A phenylalanine on one of the target's helices lies beneath four side chains of the starting binder, amid a long strip of leucines, isoleucines and other oily residues. The target is a plasmid pRiA4b Orf3-like domain-containing protein from Gammaproteobacteria, and the binder is a helical miniprotein of 63 residues. All structures here are models, and computation alone decides whether a swap helps, hurts or leaves binding unchanged.

Target sequence: MPVYTVKAAIRDVSPMIWRRFRIQSDMSLGAFHFLLQFAFGWDNDYLHTFHIYGKDYGISYEGGLSFYNDPWAVSLASFHFENRDKFTYEYNFYRHGLLDIRIEAIEPDSNKSTPFCLSGQGMPDVTQYDEIEATLKLLEAIVESDDSTTFGDIQEFIDEFNRVKFNRHRLNRLLKDYDFYTPNYSQGLDWIL

Starting binder: MSKFQAKYAMLEIIKQMMELFLEGDKEGVRKRYSYFIENERDLFDDENRDLIERVFRKLEASN

This is the structural model for those sequences.
Amino acid sequence: MPVYTVKAAIRDVSPMIWRRFRIQSDMSLGAFHFLLQFAFGWDNDYLHTFHIYGKDYGISYEGGLSFYNDPWAVSLASFHFENRDKFTYEYNFYRHGLLDIRIEAIEPDSNKSTPFCLSGQGMPDVTQYDEIEATLKLLEAIVESDDSTTFGDIQEFIDEFNRVKFNRHRLNRLLKDYDFYTPNYSQGLDWIL
Amino acid sequence: MSKFQAKYAMLEIIKQMMELFLEGDKEGVRKRYSYFIENERDLFDDENRDLIERVFRKLEASN
């Protein structure tokens, strides 16, 4: 099966928030949805829809109506993408949930790990939950103290928060724990649900 | 916006106010908070809004 290089970017956001992946084309849209959720730090709490070549896949906005097409039964390969083809993914229609997705390269199958995040920028991914919580604890200690806030306490908060960044290496380690290519099941991907 | 993303966005606003405070720019801190009130407040729940306000008040009280 061909291997795609795919870039997903949040529409209309500056500086750009984006991820670039290496994925095998036999990945289902259902599995791809969870890859996007992990990579953008989303919690699968809302409906989603892929819009590809004029058709919708996934759960529609209209009250959770049936899939237009079952995203777990549809692979990326079934669309016969060419280089530079693009489609959209919409999740949580409230603020910055619309991704522009582009096929950047199509290559023969290889022994390289997939799915694999090649690069990305902006917003933390799902592996940064603990860092956010640790940063919140520092902040709460500052706010709840009766003493005057010191520059050292503020600098410690800033330093800790600055470590909360998209971390493709930790994301890639996490991705190895899940099977994105087993048909008809996410195998642990639904823990976000 | 997910609860995780909302917490991240809140912390970013707070970091911006704290950076201005470390630079000695007290008017900058006030402007950043005012911008939040006027343009960003509705994006957050009560808990997150409260924390941003409490940080602002703490920075205002520090000399």
């Amino acid at each position: 099966m061909p291997v795609y290089t795919v870039k997903a970017a949040i529409r209309d956001v500056s500086p750009m928030i984006w991820r670039r992946f290496r994925i095998q084309s036999d990945m289902s849209l259902g599995a791809f949805h969870f890859l996007l959720q992990f990579a953008f730090g989303w919690d699968n709490d809302y409906l989603h829809t892929f819009h590809i070549y004029g058709k919708d896949y996934g759960i529609s906005y209209e009250g959770g109506l049936s899939f237009y097409n079952d995203p777990w039964a549809v692979s990326l390969a079934s669309f016969h993408f060419e280089n530079r083809d693009k489609f959209t993914y919409e999740y949580n229609f409230y603020r910055h949930g619309l991704l522009d997705i582009r096929i950047e390269a199509i290559e023969p199958d290889s022994n390289k790990s997939t799915p694999f995040c090649l690069s990305g920028q902006g917003m933390p991914d799902v592996t940064q939950y603990d860092e956010i919580e640790a940063t919140l604890k520092l902040l709460e200690a500052i706010v709840e103290s009766d003493d005057s806030t010191t520059f050292g306490d503020i600098q410690e908060f800033i330093d800790e928060f600055n470590r909360v960044k998209f971390n493709r290496h930790r994301l890639n380690r996490l991705l190895k724990d899940y099977d994105f290519y087993t048909p008809n099941y996410s195998q642990g991907l639904d823990w976000i649900l | 916006m997910s609860k995780f993303q909302a917490k991240y966005a809140m912390l970013e606003i707070i970091k911006q106010m704290m950076e201005l405070f470390l630079e000695g720019d007290k008017e900058g801190v006030r402007k950043r908070y005012s911008y939040f009130i006027e343009n960003e407040r509705d994006l957050f729940d009560d808990e997150n809004r409260d924390l941003i306000e409490r940080v602002f008040r703490k920075l205002e009280a520090s000399n």

What happens when the binder's first helix takes two swaps, phenylalanine 4 to leucine and glutamate 19 to glutamine? Phe4 rests on the target's Gly41, Pro124, Gln128, Tyr129 and Ile132, while Glu19 grazes Ile158. Computed binding goes up, and both swaps stay. Leu4 keeps Pro124 and Tyr129, and the binder's Gln5 gains a hydrogen bond to the Pro124 backbone. The smaller side chain may let the helix settle, though Gln19 could share the credit.

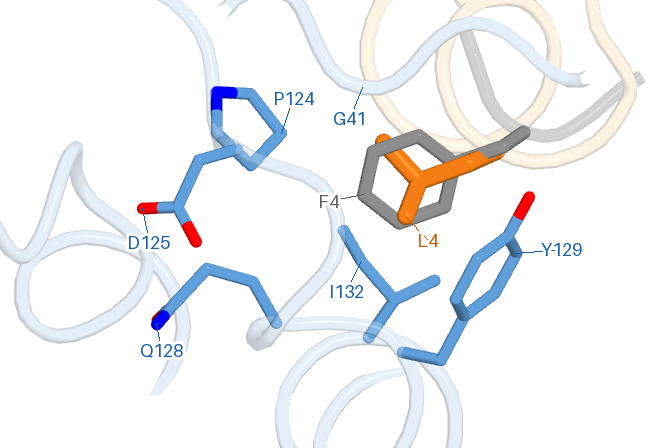
Phenylalanine 4 to leucine near the target's Pro124 and Tyr129, with the old side chain gray, the new one orange and target residues blue. Here and below, any dashes link polar atoms that lie close in one sampled model; only those that persist from model to model count as bonds in the text.

How about methionine 18 to proline? Met18 lies against the target's Ile142, Ile154 and Phe157. This variant ranks far lower. The binder shifts, and Pro18 touches Ile142 and Ile158 but loses the other two. Proline has little reach and cannot donate a backbone hydrogen bond, so it probably disturbs both the packing and the helix.

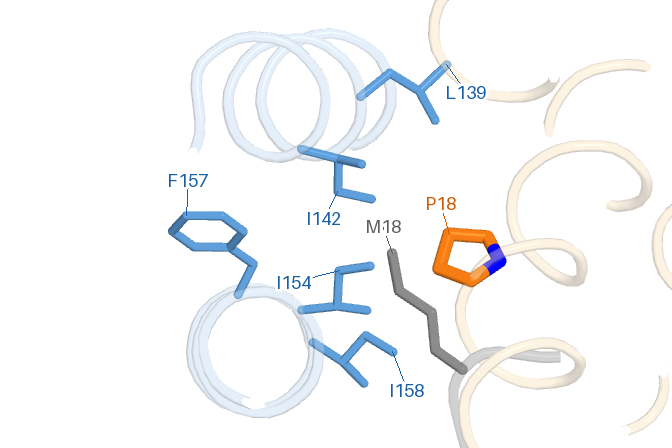
Methionine 18 to proline among the target's Ile142, Ile154, Phe157 and Ile158.

What comes of changing lysine 15 to isoleucine and lysine 58 to isoleucine? Lys15 lies on the target's Ile158 and Phe161 and hydrogen-bonds to Asn162, while Lys58 touches Ile142 and bonds to the Ser145 backbone. The modelled interaction gets weaker. Both isoleucines find contacts, with Ile15 adding Phe157, but neither side chain can hydrogen-bond. That may be the cost, though the pairing hides which swap matters.

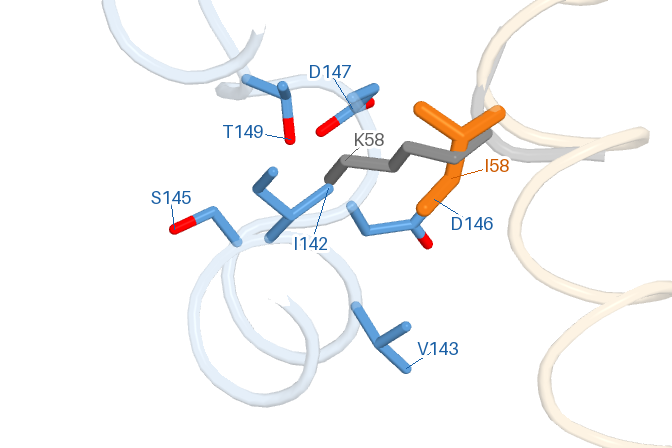
Lysine 58 to isoleucine beside the target's Ile142, Ser145 and Asp146.

And leucine 11 to glutamine, together with leucine 59 to arginine? Leu11 nestles among the target's Ile132, Thr135, Leu136, Phe157 and Phe161, whereas Leu59 only brushes Ile154. The result is a far poorer predicted binder. It cannot be placed reliably on the target, so there are no new contacts to interpret.

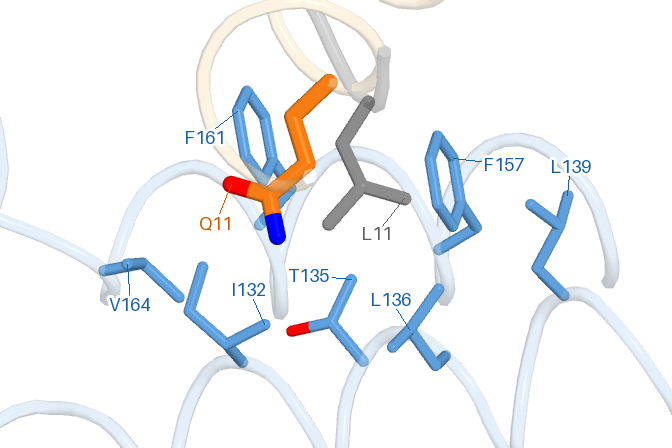
Leucine 11 to glutamine, laid onto the earlier pose near the target's Ile132, Leu136 and Phe161.

What does leucine 11 to glutamine do alone, in that same oily pocket? Computed binding goes down, though less steeply. Gln11 hydrogen-bonds to the target's Thr135 and the Ile132 backbone, but loses Leu136. Those bonds apparently fail to repay the cost of burying a polar group. The comparison also suggests that Arg59 added to the previous loss.

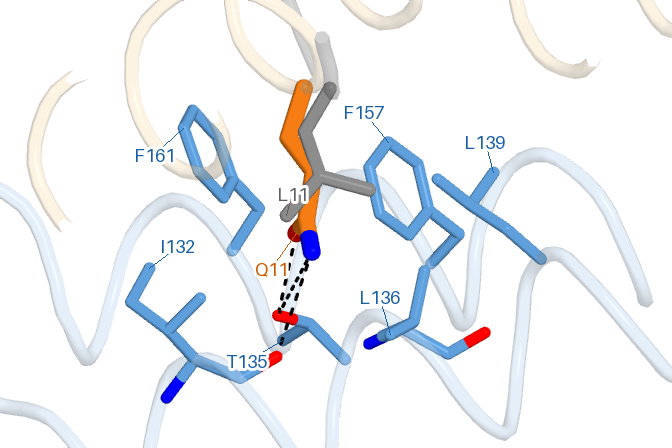
Leucine 11 to glutamine beside the target's Ile132, Thr135 and Phe157.

What about serine 2 to tyrosine, just ahead of the first helix? Ser2 hydrogen-bonds to the backbone of the target's Gly41 and touches Trp42 and Asp43. The variant is predicted to bind better and becomes the best design so far, with Tyr2, Leu4 and Gln19. Tyr2 has no lasting contact with the target, but the binder's Lys3 now forms salt bridges with the target's Asp43 and Asp45, while Lys15 loses its bond to Asn162. The benefit seems indirect, perhaps from a rearranged chain end.

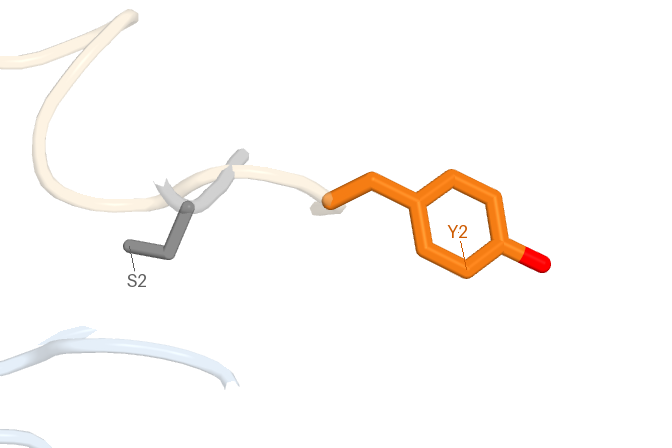
Serine 2 to tyrosine, with the old binder laid onto the new pose and no target residue close enough to draw.

How does lysine 15 to methionine fare? Lys15 still stretches across the target's Ile158 and Phe161. Computed binding stays about level, and the swap is not kept. Met15 holds only Phe161, the binder shifts, and the Lys3 salt bridges disappear. New contacts, such as Leu4 with the target's Met123, may compensate.

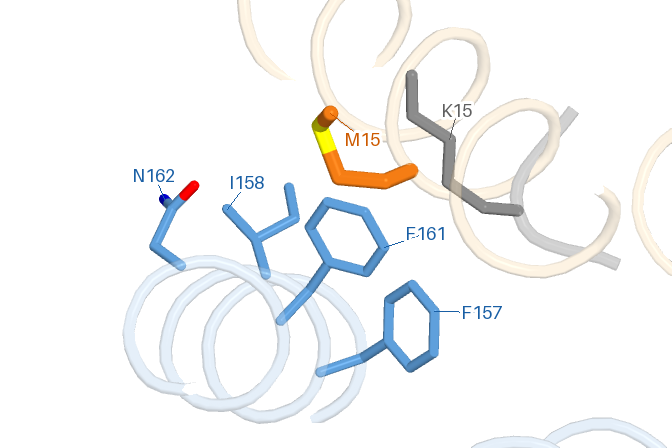
Lysine 15 to methionine near the target's Ile158 and Phe161.

What if alanine 9 to serine is paired with leucine 51 to valine? Ala9 just reaches the target's Arg95, and Leu51, on the third helix, skims Leu136, Leu139 and Val143. This pair ranks lower. In a shifted pose, Val51 rests on Leu139 and Ser9 makes only glancing contacts. Both new residues favor helices less than the old ones, which could matter, but the contacts give no clear cause.

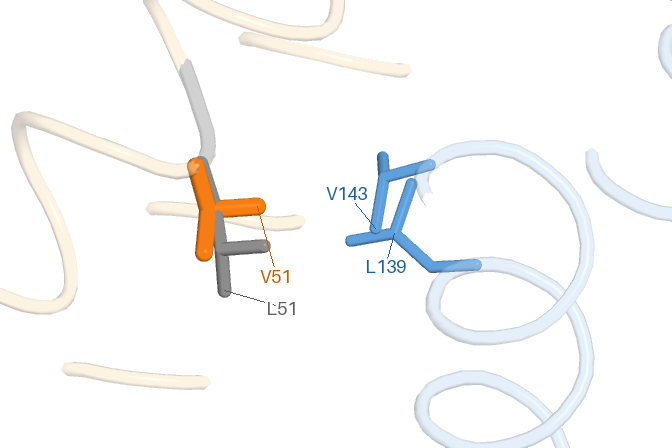
Leucine 51 to valine near the target's Leu139 and Val143, with the old binder laid onto the new pose.

What does reversing a charge do, with glutamate 12 to arginine? Glu12 leans on the target's Phe161. The modelled interaction gets much weaker. Arg12 keeps Phe161 and adds a hydrogen bond to the Met123 backbone, but the Lys3 salt bridges and Leu4's contact with Pro124 go. The Met15 variant lost those too without suffering, so the contacts do not explain the size of this drop.

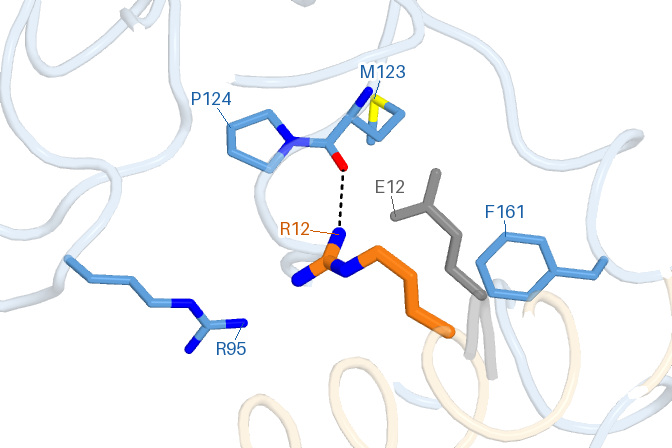
Glutamate 12 to arginine near the target's Arg95, Met123 and Phe161.

How do leucine 11 to asparagine and valine 55 to alanine work together? Leu11 fills the pocket beside the target's Phe157 and Phe161, and Val55 lightly touches Leu139 and Val143. Computed binding falls sharply. The binder shifts, Asn11 hardly reaches the pocket walls, and Ala55 only grazes Val143. A short polar residue likely suits this pocket poorly, as glutamine did, though Ala55 may contribute.

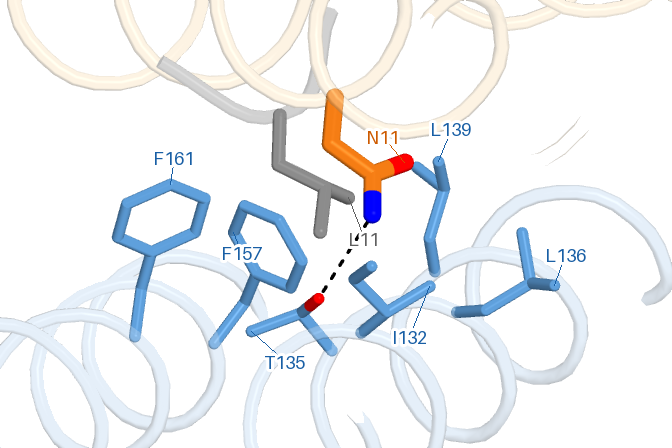
Leucine 11 to asparagine among the target's Ile132, Leu136, Phe157 and Phe161.

What follows from leucine 4 to glutamine? Leu4 now sits against the target's Pro124, Val126 and Tyr129. The variant is predicted to bind far worse. Gln4 trades that patch for Asp125, with a backbone hydrogen bond, and in the shifted pose Gln5 loses its bond to the target's Phe40. The patch appears to prefer a nonpolar partner.

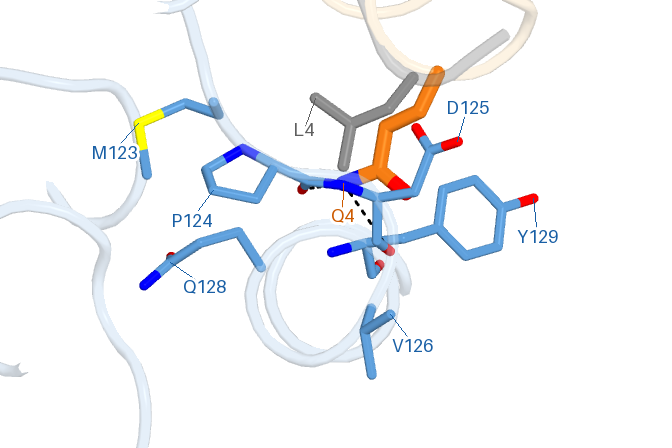
Leucine 4 to glutamine near the target's Pro124, Asp125 and Tyr129, with the old binder laid onto the new pose.

What happens when lysine 15 to methionine comes with aspartate 42 to phenylalanine? Lys15 covers the target's Ile158 and Phe161, while the binder's Asp42, on the second helix, has no regular partner on the target. The ranking hardly moves, and neither swap stays. Met15 again keeps only Phe161 in a shifted pose. Phe42 finds nothing to rest on, which is probably why it adds nothing.

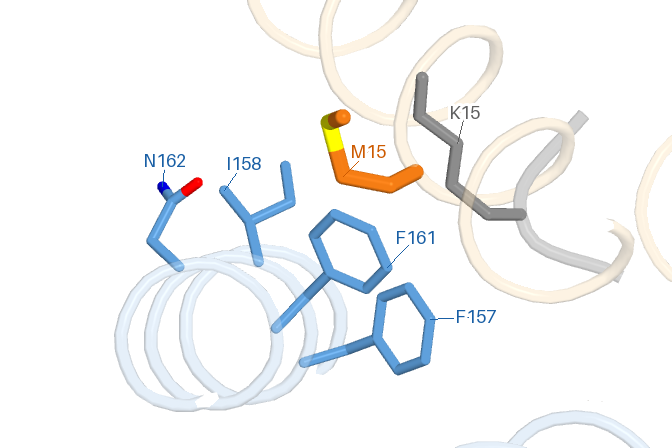
Lysine 15 to methionine beside the target's Phe157, Ile158 and Phe161.

And leucine 43 to methionine with leucine 59 to histidine? The binder's Leu43 meets the target's Tyr94 and Arg95, and Leu59 is at the fringe of Ile154. The variant ranks much lower. The binder moves, Met43 lands on the target's Ser14, and His59 is out of contact. Either leucine might help hold the binder's shape or position, but their effects cannot be separated.

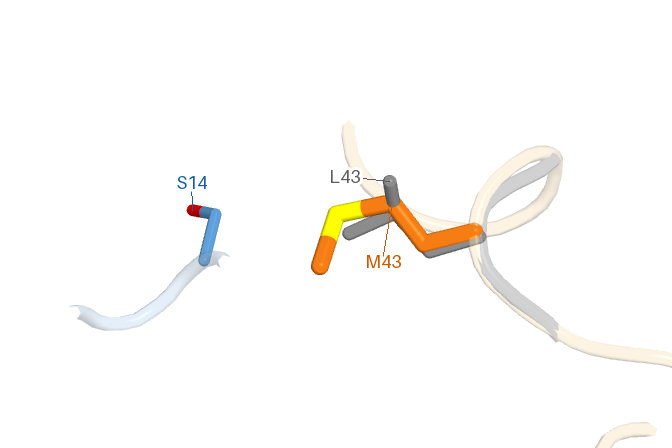
Leucine 43 to methionine near the target's Ser14, with the old binder laid onto the new pose.

Where do leucine 4 to isoleucine and lysine 15 to serine lead? Leu4 contacts the target's Pro124, Val126 and Tyr129, and Lys15 contacts Ile158 and Phe161. They make a poorer predicted binder. After a shift, Ile4 touches only Ile132 and Ser15 only Phe161. Isoleucine's different branching or serine's short reach could be responsible.

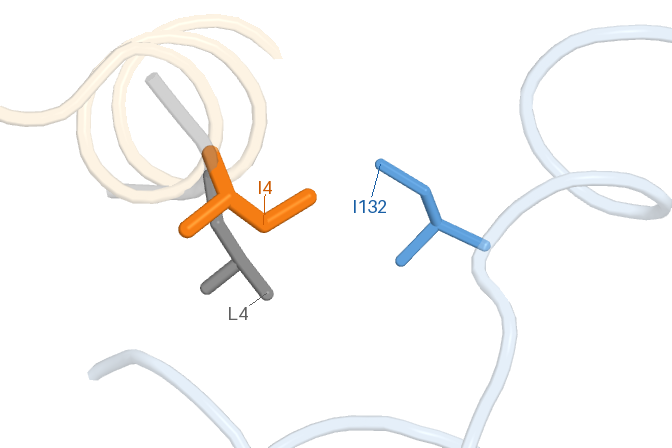
Leucine 4 to isoleucine beside the target's Ile132, with the old binder laid onto the new pose.

What of lysine 15 to threonine plus glutamate 40 to glycine? Lys15 spans the target's Ile158 and Phe161, and the binder's Glu40 brushes Arg95. Computed binding drops a long way. Thr15 keeps both partners, but Gly40 has none and the binder shifts. Glycine may loosen the second helix, and threonine is also a modest helix former, so either could be at fault.

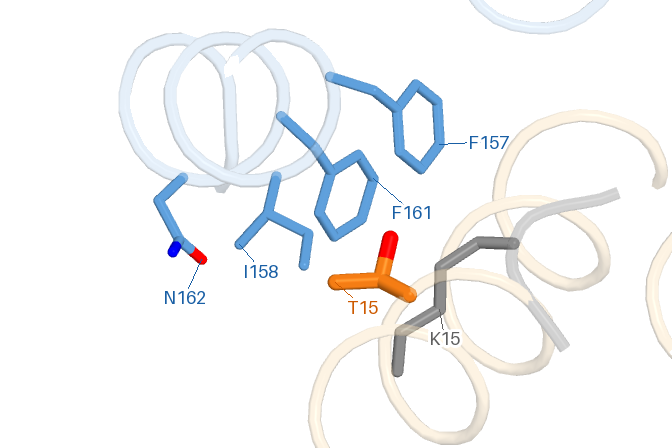
Lysine 15 to threonine near the target's Ile158 and Phe161.

The best design overall carries three swaps: serine 2 to tyrosine, phenylalanine 4 to leucine and glutamate 19 to glutamine. It is predicted to bind far better than the starting design, and its interface is modelled with confidence.

Final binder: MYKLQAKYAMLEIIKQMMQLFLEGDKEGVRKRYSYFIENERDLFDDENRDLIERVFRKLEASN

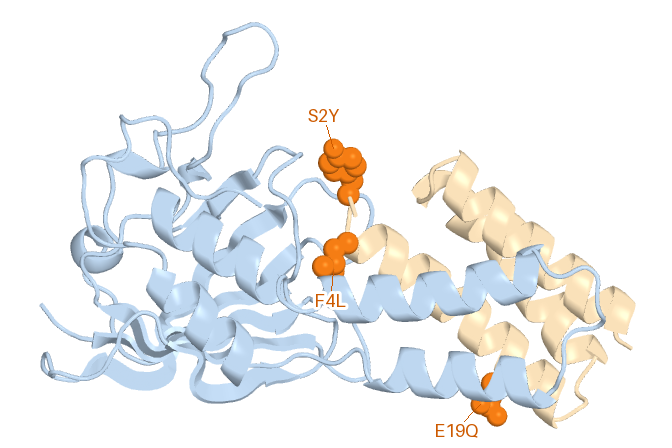
The final complex, with the target pale blue, the binder pale orange and the side chains that differ from the start as orange spheres.

For this target, the predictions favor a well-formed first helix with a nonpolar face. The binder's Leu11 fills the pocket by the target's Ile132, Leu136, Phe157 and Phe161, Met18 covers Ile142 and Ile154, and Leu4 fits against Pro124 and Tyr129. The binder's Tyr8, Ile14, Phe21 and Leu22 complete that face, though none was varied.

Around the edges, the favored design has Gln5 and Lys58 hydrogen-bonding to target backbone, and tyrosine at position 2 with Lys3 facing the target's Asp43 and Asp45. Long side chains, lysine or methionine, do about equally well at binder position 15. The predictions argue against polar residues at 4 and 11, proline at 18 and arginine at 12. More tentatively, they discourage replacing Leu59 or putting weak helix formers into the binder's helices.